Reshaping a nanobody against thiamine phosphate pyrophosphorylase

Our target is thiamine phosphate pyrophosphorylase from Flavobacteriaceae: MLVLISAERFIENEETQLKSILDNGLDVLHIRKPKASFEDLKHWLQSFEPVYRSKMVLHQHHELAKEFNLKGIHLTETFRLMLGETVEDYATSFKQENLTISTSYHQKELISKSSIFDYCFLSPVFSSISKTDYAGKLFQVQDVQQKVIALGGINSAKIPLIRKMGFSGGAVLGAVWMDEDPGQSFNKIQQQYESVFR

Our starting nanobody, numbered straight along its chain, is: EVQLQASGGGLVQAGGSLRLSCAASGSNFEVLFMAWYRQSPGKERELVAKSLISFKYDADSVKGRFTISNDAAKNTVDLQMNSLKPEDTAVYYCNAFVKIFSGTSVRTTSVWGQGTQVTVSS

Predicted starting complex, target first:
Amino acid sequence: MLVLISAERFIENEETQLKSILDNGLDVLHIRKPKASFEDLKHWLQSFEPVYRSKMVLHQHHELAKEFNLKGIHLTETFRLMLGETVEDYATSFKQENLTISTSYHQKELISKSSIFDYCFLSPVFSSISKTDYAGKLFQVQDVQQKVIALGGINSAKIPLIRKMGFSGGAVLGAVWMDEDPGQSFNKIQQQYESVFR
Amino acid sequence: EVQLQASGGGLVQAGGSLRLSCAASGSNFEVLFMAWYRQSPGKERELVAKSLISFKYDADSVKGRFTISNDAAKNTVDLQMNSLKPEDTAVYYCNAFVKIFSGTSVRTTSVWGQGTQVTVSS
Repeated sequence: MLVLISAERFIENEETQLKSILDNGLDVLHIRKPKASFEDLKHWLQSFEPVYRSKMVLHQHHELAKEFNLKGIHLTETFRLMLGETVEDYATSFKQENLTISTSYHQKELISKSSIFDYCFLSPVFSSISKTDYAGKLFQVQDVQQKVIALGGINSAKIPLIRKMGFSGGAVLGAVWMDEDPGQSFNKIQQQYESVFR
Repeated sequence: EVQLQASGGGLVQAGGSLRLSCAASGSNFEVLFMAWYRQSPGKERELVAKSLISFKYDADSVKGRFTISNDAAKNTVDLQMNSLKPEDTAVYYCNAFVKIFSGTSVRTTSVWGQGTQVTVSS
């Protein structure tokens, strides 16, 4: 699967870019707005038609995923650890409404075998573009049966590498939103993904 | 610094009720979760109930008897304990997971109260 993660802040023209990307066949859009208030995120979601919202997975304010019939929720590593042994009880009410549940890991060995998670992110796979002393962990996940999506330093050139490493797909963030033309940047990544993962 | 103050413990006969209360205090913080744990002599500390805004969890051993509730305006969490049994005898601890704001920095951490004794006589 190919995942786009939203810009961290509300930025100008993000909605227009996201609608275009969704119209061109993106199936999974993660909304990560860690500093957004409930009301600001609610108003932002209201600016999208239901067809767009049905592709969205929320990182924050999970109750809005039920209110707007979104695709799912995402448990950050910190939030999942806060829930501890109550993770499944927390997730059950969302699964009962046919919402997907995803989470994040930073160590391959910690990936849960629980069926409660429909997929997970594993990060960072590659080095940060902005820091030369950040080396990605270059995970090998061919032996992992769970659906694992590569996150961290993913761009079009890395798509063949993550396939070879055993990932079920990639999540993109900086390669899109740090580009002068986010829509075009995503289109290149999507074309490469479709060529490699078919 | 964030501190938790628990109250409401005591001695009660089996079948009776108690209400525990826990308040978080400090500056520049936000409560993410509040929970109640208990520890009987010779046993490990165990989760009894946990509260988030629209999510509440109760352990199987207390399900239907204990009710967790929160007041976000007061940063308090209460545990209403009904139909008490001698096996509910323990020290009850409140726990909170909090965001702490320092300038533009944000940190999350776990904070524990000192505990309150609950004793259920047969």

Every structure and binding effect here is computed, and none is measured.

Trial 1 makes the swap S105G in the nanobody's CDR3. The starting design, our first parent, has no reliable placement on the target, so we cannot say what the serine touches. Predicted binding is essentially unchanged. Removing this small side chain leaves the placement unresolved, and we keep the parent.

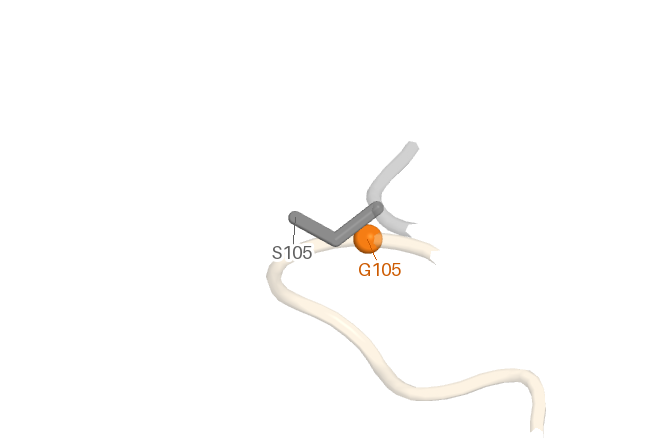
Here is S105G, old side chain gray and new orange, with no target residues, otherwise blue, near enough to draw. The close-ups each come from a single predicted structure, whose polar contacts are dashed; the text goes by what most predictions agree on, which may be fewer bonds.

Trial 2 is K50W in CDR2, replacing a lysine whose partners are unknown. Predicted binding is weaker. A flexible, charged side chain becomes a bulky ring, but without a settled pose we have no contacts to explain the loss.

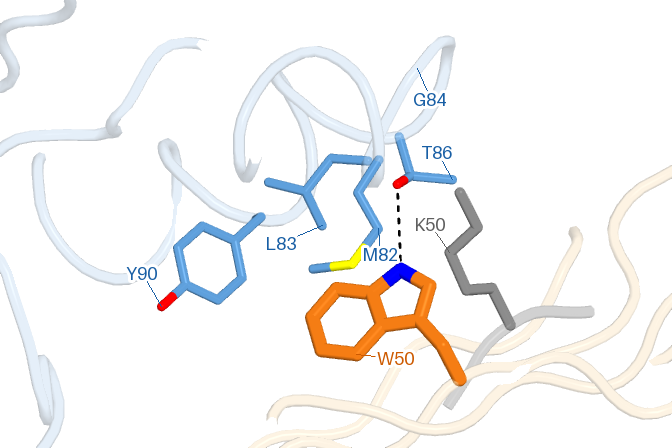
K50W appears with target M82, L83, G84, T86 and Y90.

Trial 3 combines F33W in CDR1 with K50T and L52E in CDR2, none of which starts with defined contacts. The result is weaker predicted binding. The ring grows and CDR2 becomes more negative, but no clear interface emerges to show which matters.

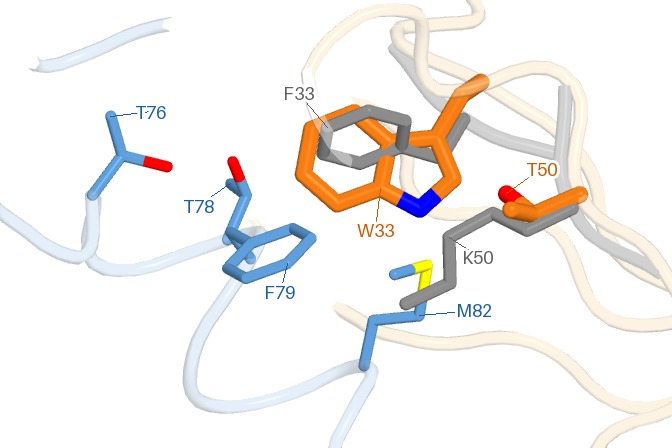
F33W and K50T appear near target T78, F79 and M82, with the old binder laid onto the new pose.

In trial 4, L32F, F55L and F97K change one hydrophobic residue in each CDR, again with no known partners. Predicted binding weakens. The placement stays uncertain, and so does the cause.

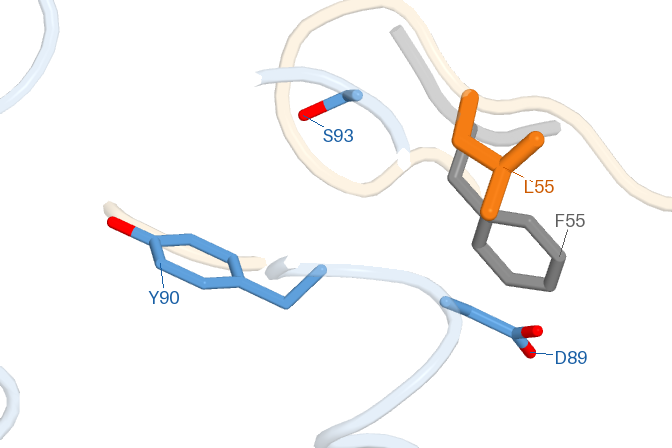
F55L is shown by target D89, Y90 and S93, with the old binder overlaid on the new pose.

Trial 5 takes that same unplaced CDR2 phenylalanine alone, with F55V. Binding is predicted to be weaker. We still have no trustworthy contacts, though the single swap suggests that a small branched side chain serves this position less well than a ring.

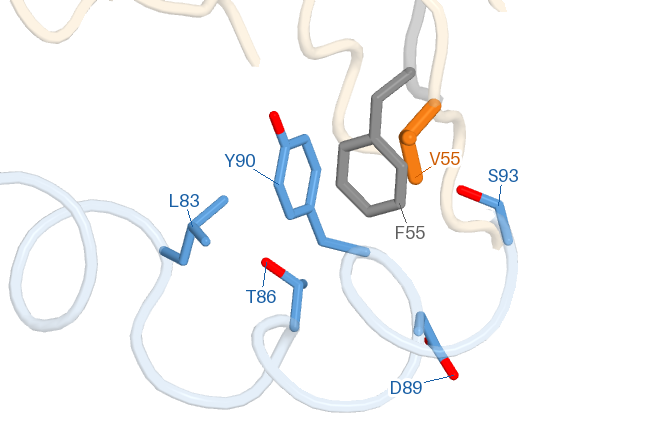
F55V is drawn with target L83, T86, D89, Y90 and S93.

Trial 6 brings L52V and Y57D in CDR2 and F97D in CDR3, all at positions without assigned contacts. Predicted binding comes out weaker, so the starting design remains the parent. Trading rings for acids may remove useful packing surface, but there is no dependable pose to check.

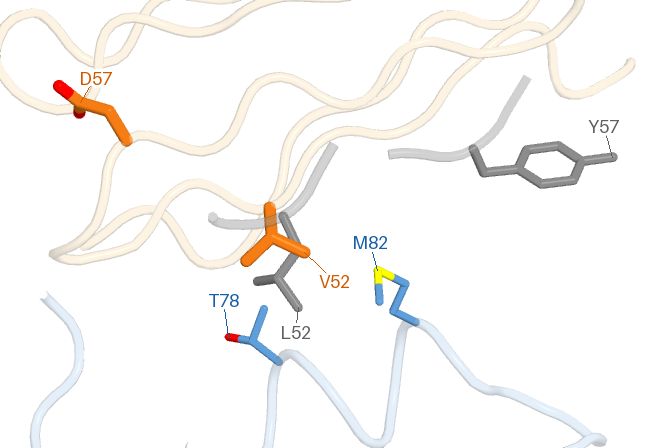
L52V and Y57D appear with target T78 and M82, the old binder superimposed on the new pose.

Trial 7 makes F33Y, F55Y and T108N, one swap per CDR, with the old contacts likewise unknown. Predicted binding is stronger, and this becomes the parent.

Now we have a pose to read. The binder's Y33 rests against target M82. Its Y55 packs against target L83, T86 and Y90, and hydrogen bonds to D89 and the backbone of T86. The binder's N108 finds no lasting partner. Tyrosine plausibly suits position 55 because it keeps phenylalanine's ring and adds a hydrogen-bonding hydroxyl, although the gain belongs to the three swaps together.

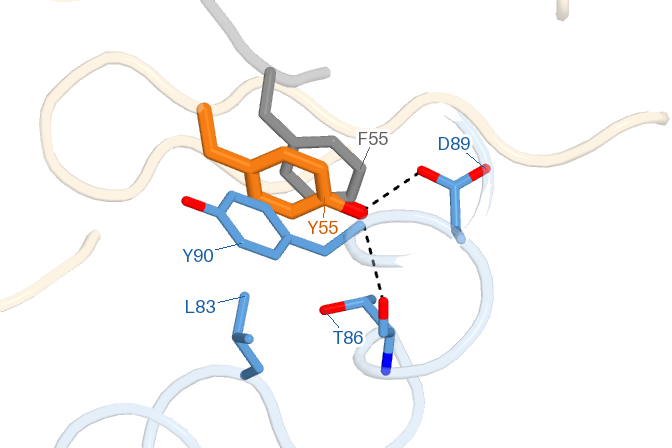
F55Y is shown among target L83, T86, D89 and Y90.

Trial 8 tries Y33P, Y55W and Y57N. We have just met the first two tyrosines, and the third lies against target T86 and D89. Predicted binding is weaker than the parent's. The pose becomes uncertain, perhaps because tryptophan cannot reproduce tyrosine's bonding geometry, or because the other swaps remove contacting rings.

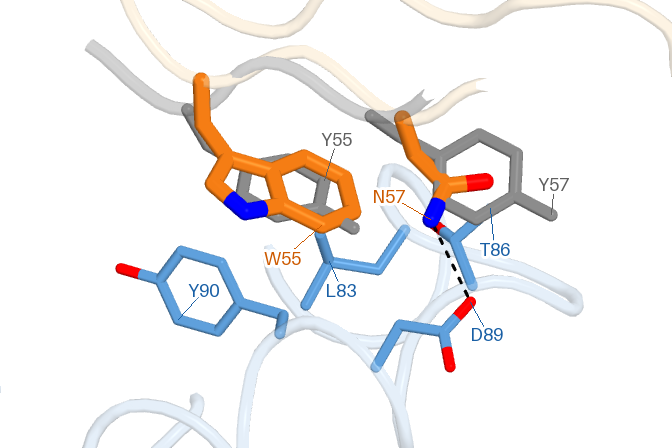
Y55W and Y57N appear beside target L83, T86, D89 and Y90.

Trial 9 applies Y55M and Y57D to the tyrosines around target T86 and D89, and F97H to a ring touching target M82. Predicted binding is far weaker. No reliable pose remains. An aspartate near target D89 could be repelled, and lost aromatic packing may add to the cost.

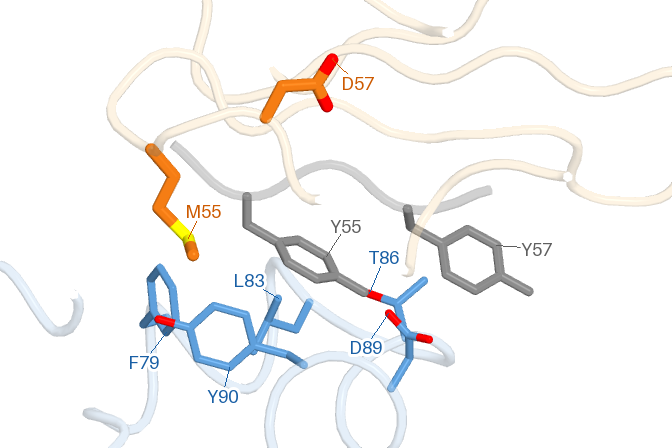
Y55M and Y57D are laid onto the parent's pose near target L83, T86, D89 and Y90.

Trial 10 changes the same tyrosines with Y55K and Y57S, while K50Q replaces a lysine that hydrogen bonds to the backbone of target M82 and L83. We get much weaker predicted binding. The new contacts cannot be resolved, but losing both rings and the lysine's reach probably disrupts packing and hydrogen bonding together.

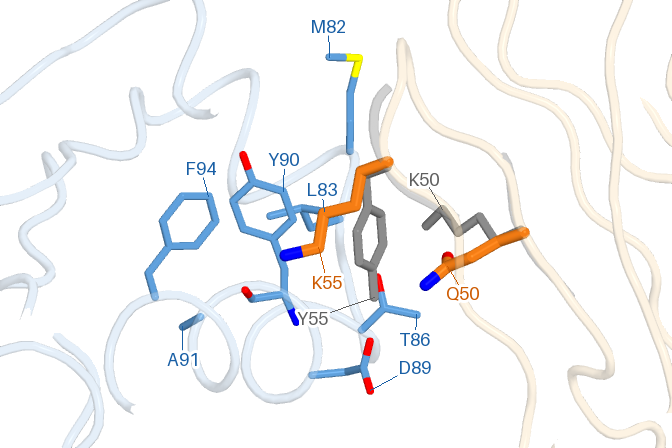
K50Q and Y55K are overlaid on the parent's pose by target M82, L83, T86, D89 and Y90.

Trial 11 stays in CDR2 with I53S, Y55W and Y57R. The isoleucine only grazes target F79, while both tyrosines meet target T86 and D89. Binding is predicted to be far weaker. Arginine might seem a natural partner for that aspartate, yet this combination gives no settled interface.

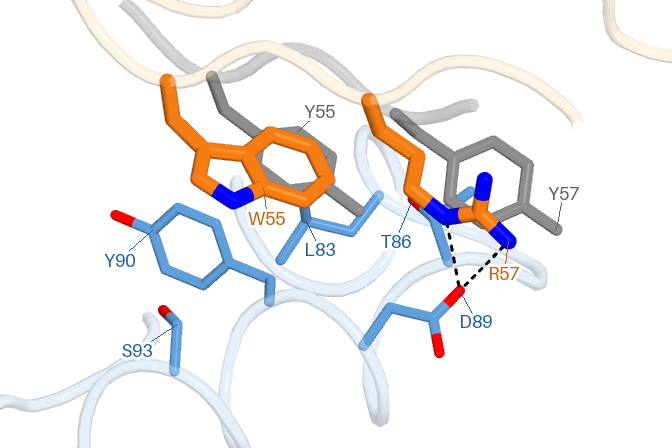
Y55W and Y57R are drawn with target L83, T86, D89, Y90 and S93.

Trial 12 is Y55S alone, replacing the residue that engages target L83, T86, D89 and Y90. Predicted binding weakens sharply. The defined pose is lost, and here we can attribute that to one position. Serine has a hydroxyl too, so the likely lesson is that the ring is needed, both to pack and to hold the hydroxyl within reach of its partners.

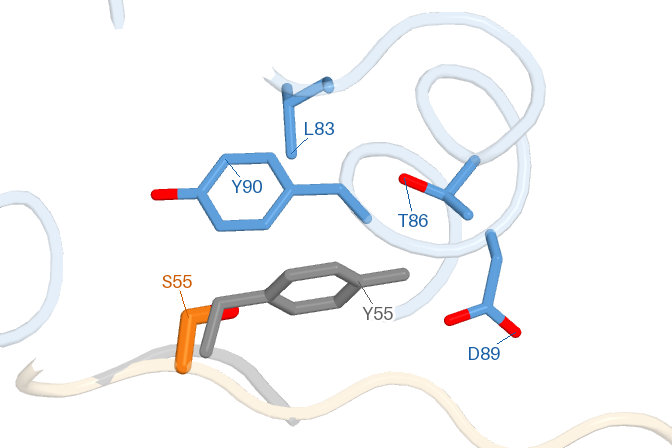
Y55S is superimposed on the parent's pose beside target L83, T86, D89 and Y90.

Trial 13 makes K56L, between the CDR2 tyrosines, where the lysine has no persistent contact with the target. Predicted binding strengthens, and we carry the swap into a new parent. Leucine has no regular partner either, so contacts do not explain the gain. An effect on loop shape or charge is possible.

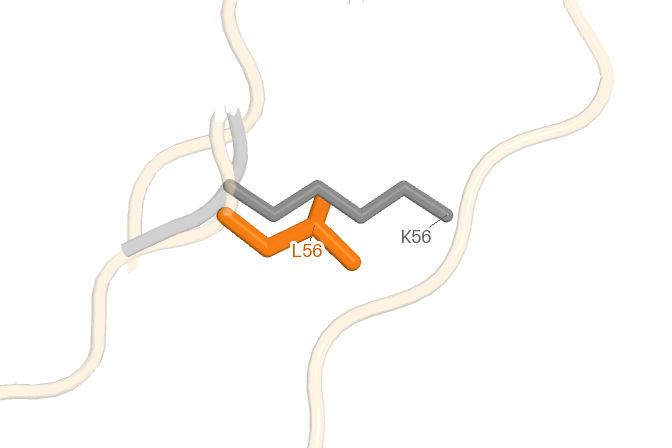
K56L is shown with no target residue close enough to draw.

Trial 14 combines L52Y, I53P and Y55L. The binder's L52 nestles against target F79, M82 and L83, its I53 brushes F79, and its Y55 holds the contacts we know. Predicted binding is much weaker. The placement is no longer clear. Losing Y55 could be enough, though crowding at 52 or a proline-constrained loop may contribute.

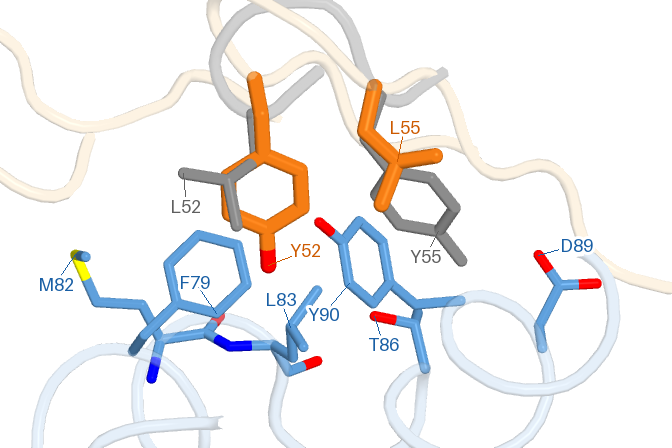
Y55L and L52Y are laid onto the parent's pose with target F79, M82, L83, T86, D89 and Y90.

Trial 15 uses L52A, Y55R and Y57R, changing that packed leucine and the tyrosines beside target D89. The outcome is far weaker predicted binding. No firm pose survives, which suggests that positive charge near an acid cannot make up for the lost packing.

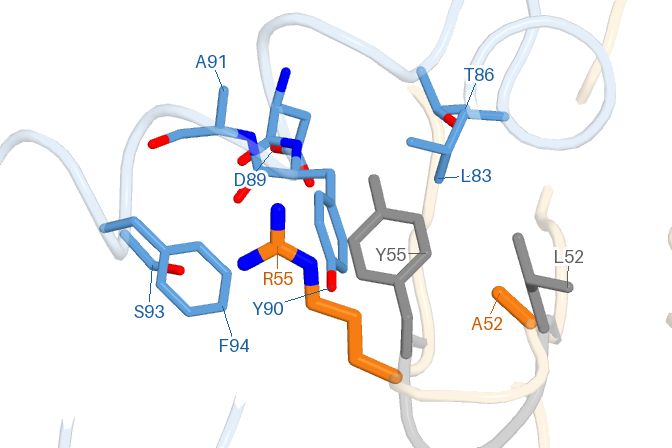
Y55R and L52A are overlaid on the parent's pose near target L83, T86, D89 and Y90.

Trial 16 joins I53G in CDR2 with S105G and T109E in CDR3. The isoleucine skims target F79, and the other two make no consistent contact. Predicted binding is far stronger, and all three swaps enter the parent. None of the new residues steadily touches the target, so the cause may be indirect. Glycine at 53 might let CDR2 settle more comfortably. S105G alone made little difference in the starting design, but we cannot divide the credit here.

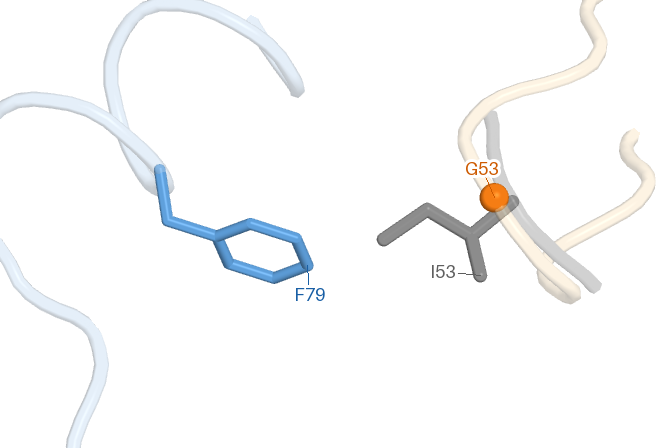
I53G appears beside target F79.

Trial 17 makes Y33W, L52V and Y57K. On the target, the first of the old residues touches M82, the second F79, M82 and L83, and the third T86 and D89. Predicted binding is much weaker, and the parent stays. The pose becomes unreliable even with the binder's Y55 intact, suggesting that this tyrosine needs the surrounding packing.

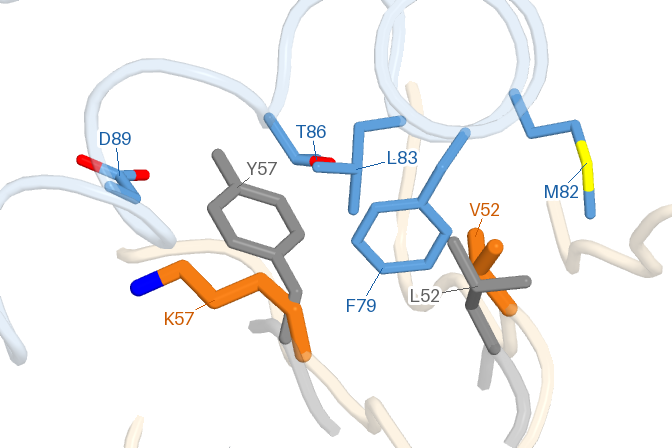
L52V and Y57K are shown with target F79, M82, L83, T86 and D89.

The best design is therefore the one from trial 16, with far stronger predicted binding than the start. It carries F33Y, I53G, F55Y, K56L, S105G, T108N and T109E: EVQLQASGGGLVQAGGSLRLSCAASGSNFEVLYMAWYRQSPGKERELVAKSLGSYLYDADSVKGRFTISNDAAKNTVDLQMNSLKPEDTAVYYCNAFVKIFSGTGVRNESVWGQGTQVTVSS

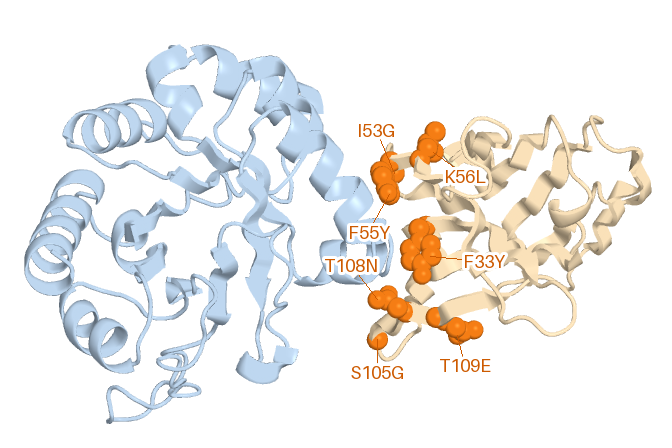
The whole final complex shows the target in pale blue, the binder in pale orange and the changed side chains as orange spheres.

So what does this target want? The predictions favor a binder that covers its helical residues F79, M82, L83, T86, D89 and Y90, mainly with CDR2. The clearest preference is tyrosine at binder position 55, offering both a packing ring and a hydroxyl. Around it, the modelled binder uses a hydrophobic L52 against target F79, M82 and L83, an aromatic Y57 against T86 and D89, and K50 to hydrogen bond to the target backbone. The binder's L32, Y33 and F97 gather around target M82, and its framework L47 meets target loop residue E85. These supporting preferences are less certain, since none is tested alone once the pose is defined.

The predictions also favor leucine at binder position 56 and the combination of G53, G105 and E109, although these make no steady contact. They disfavor replacing Y55, and combinations that resize L52 or trade the contacting rings for charged or small polar side chains, even where a charge looks complementary to the target.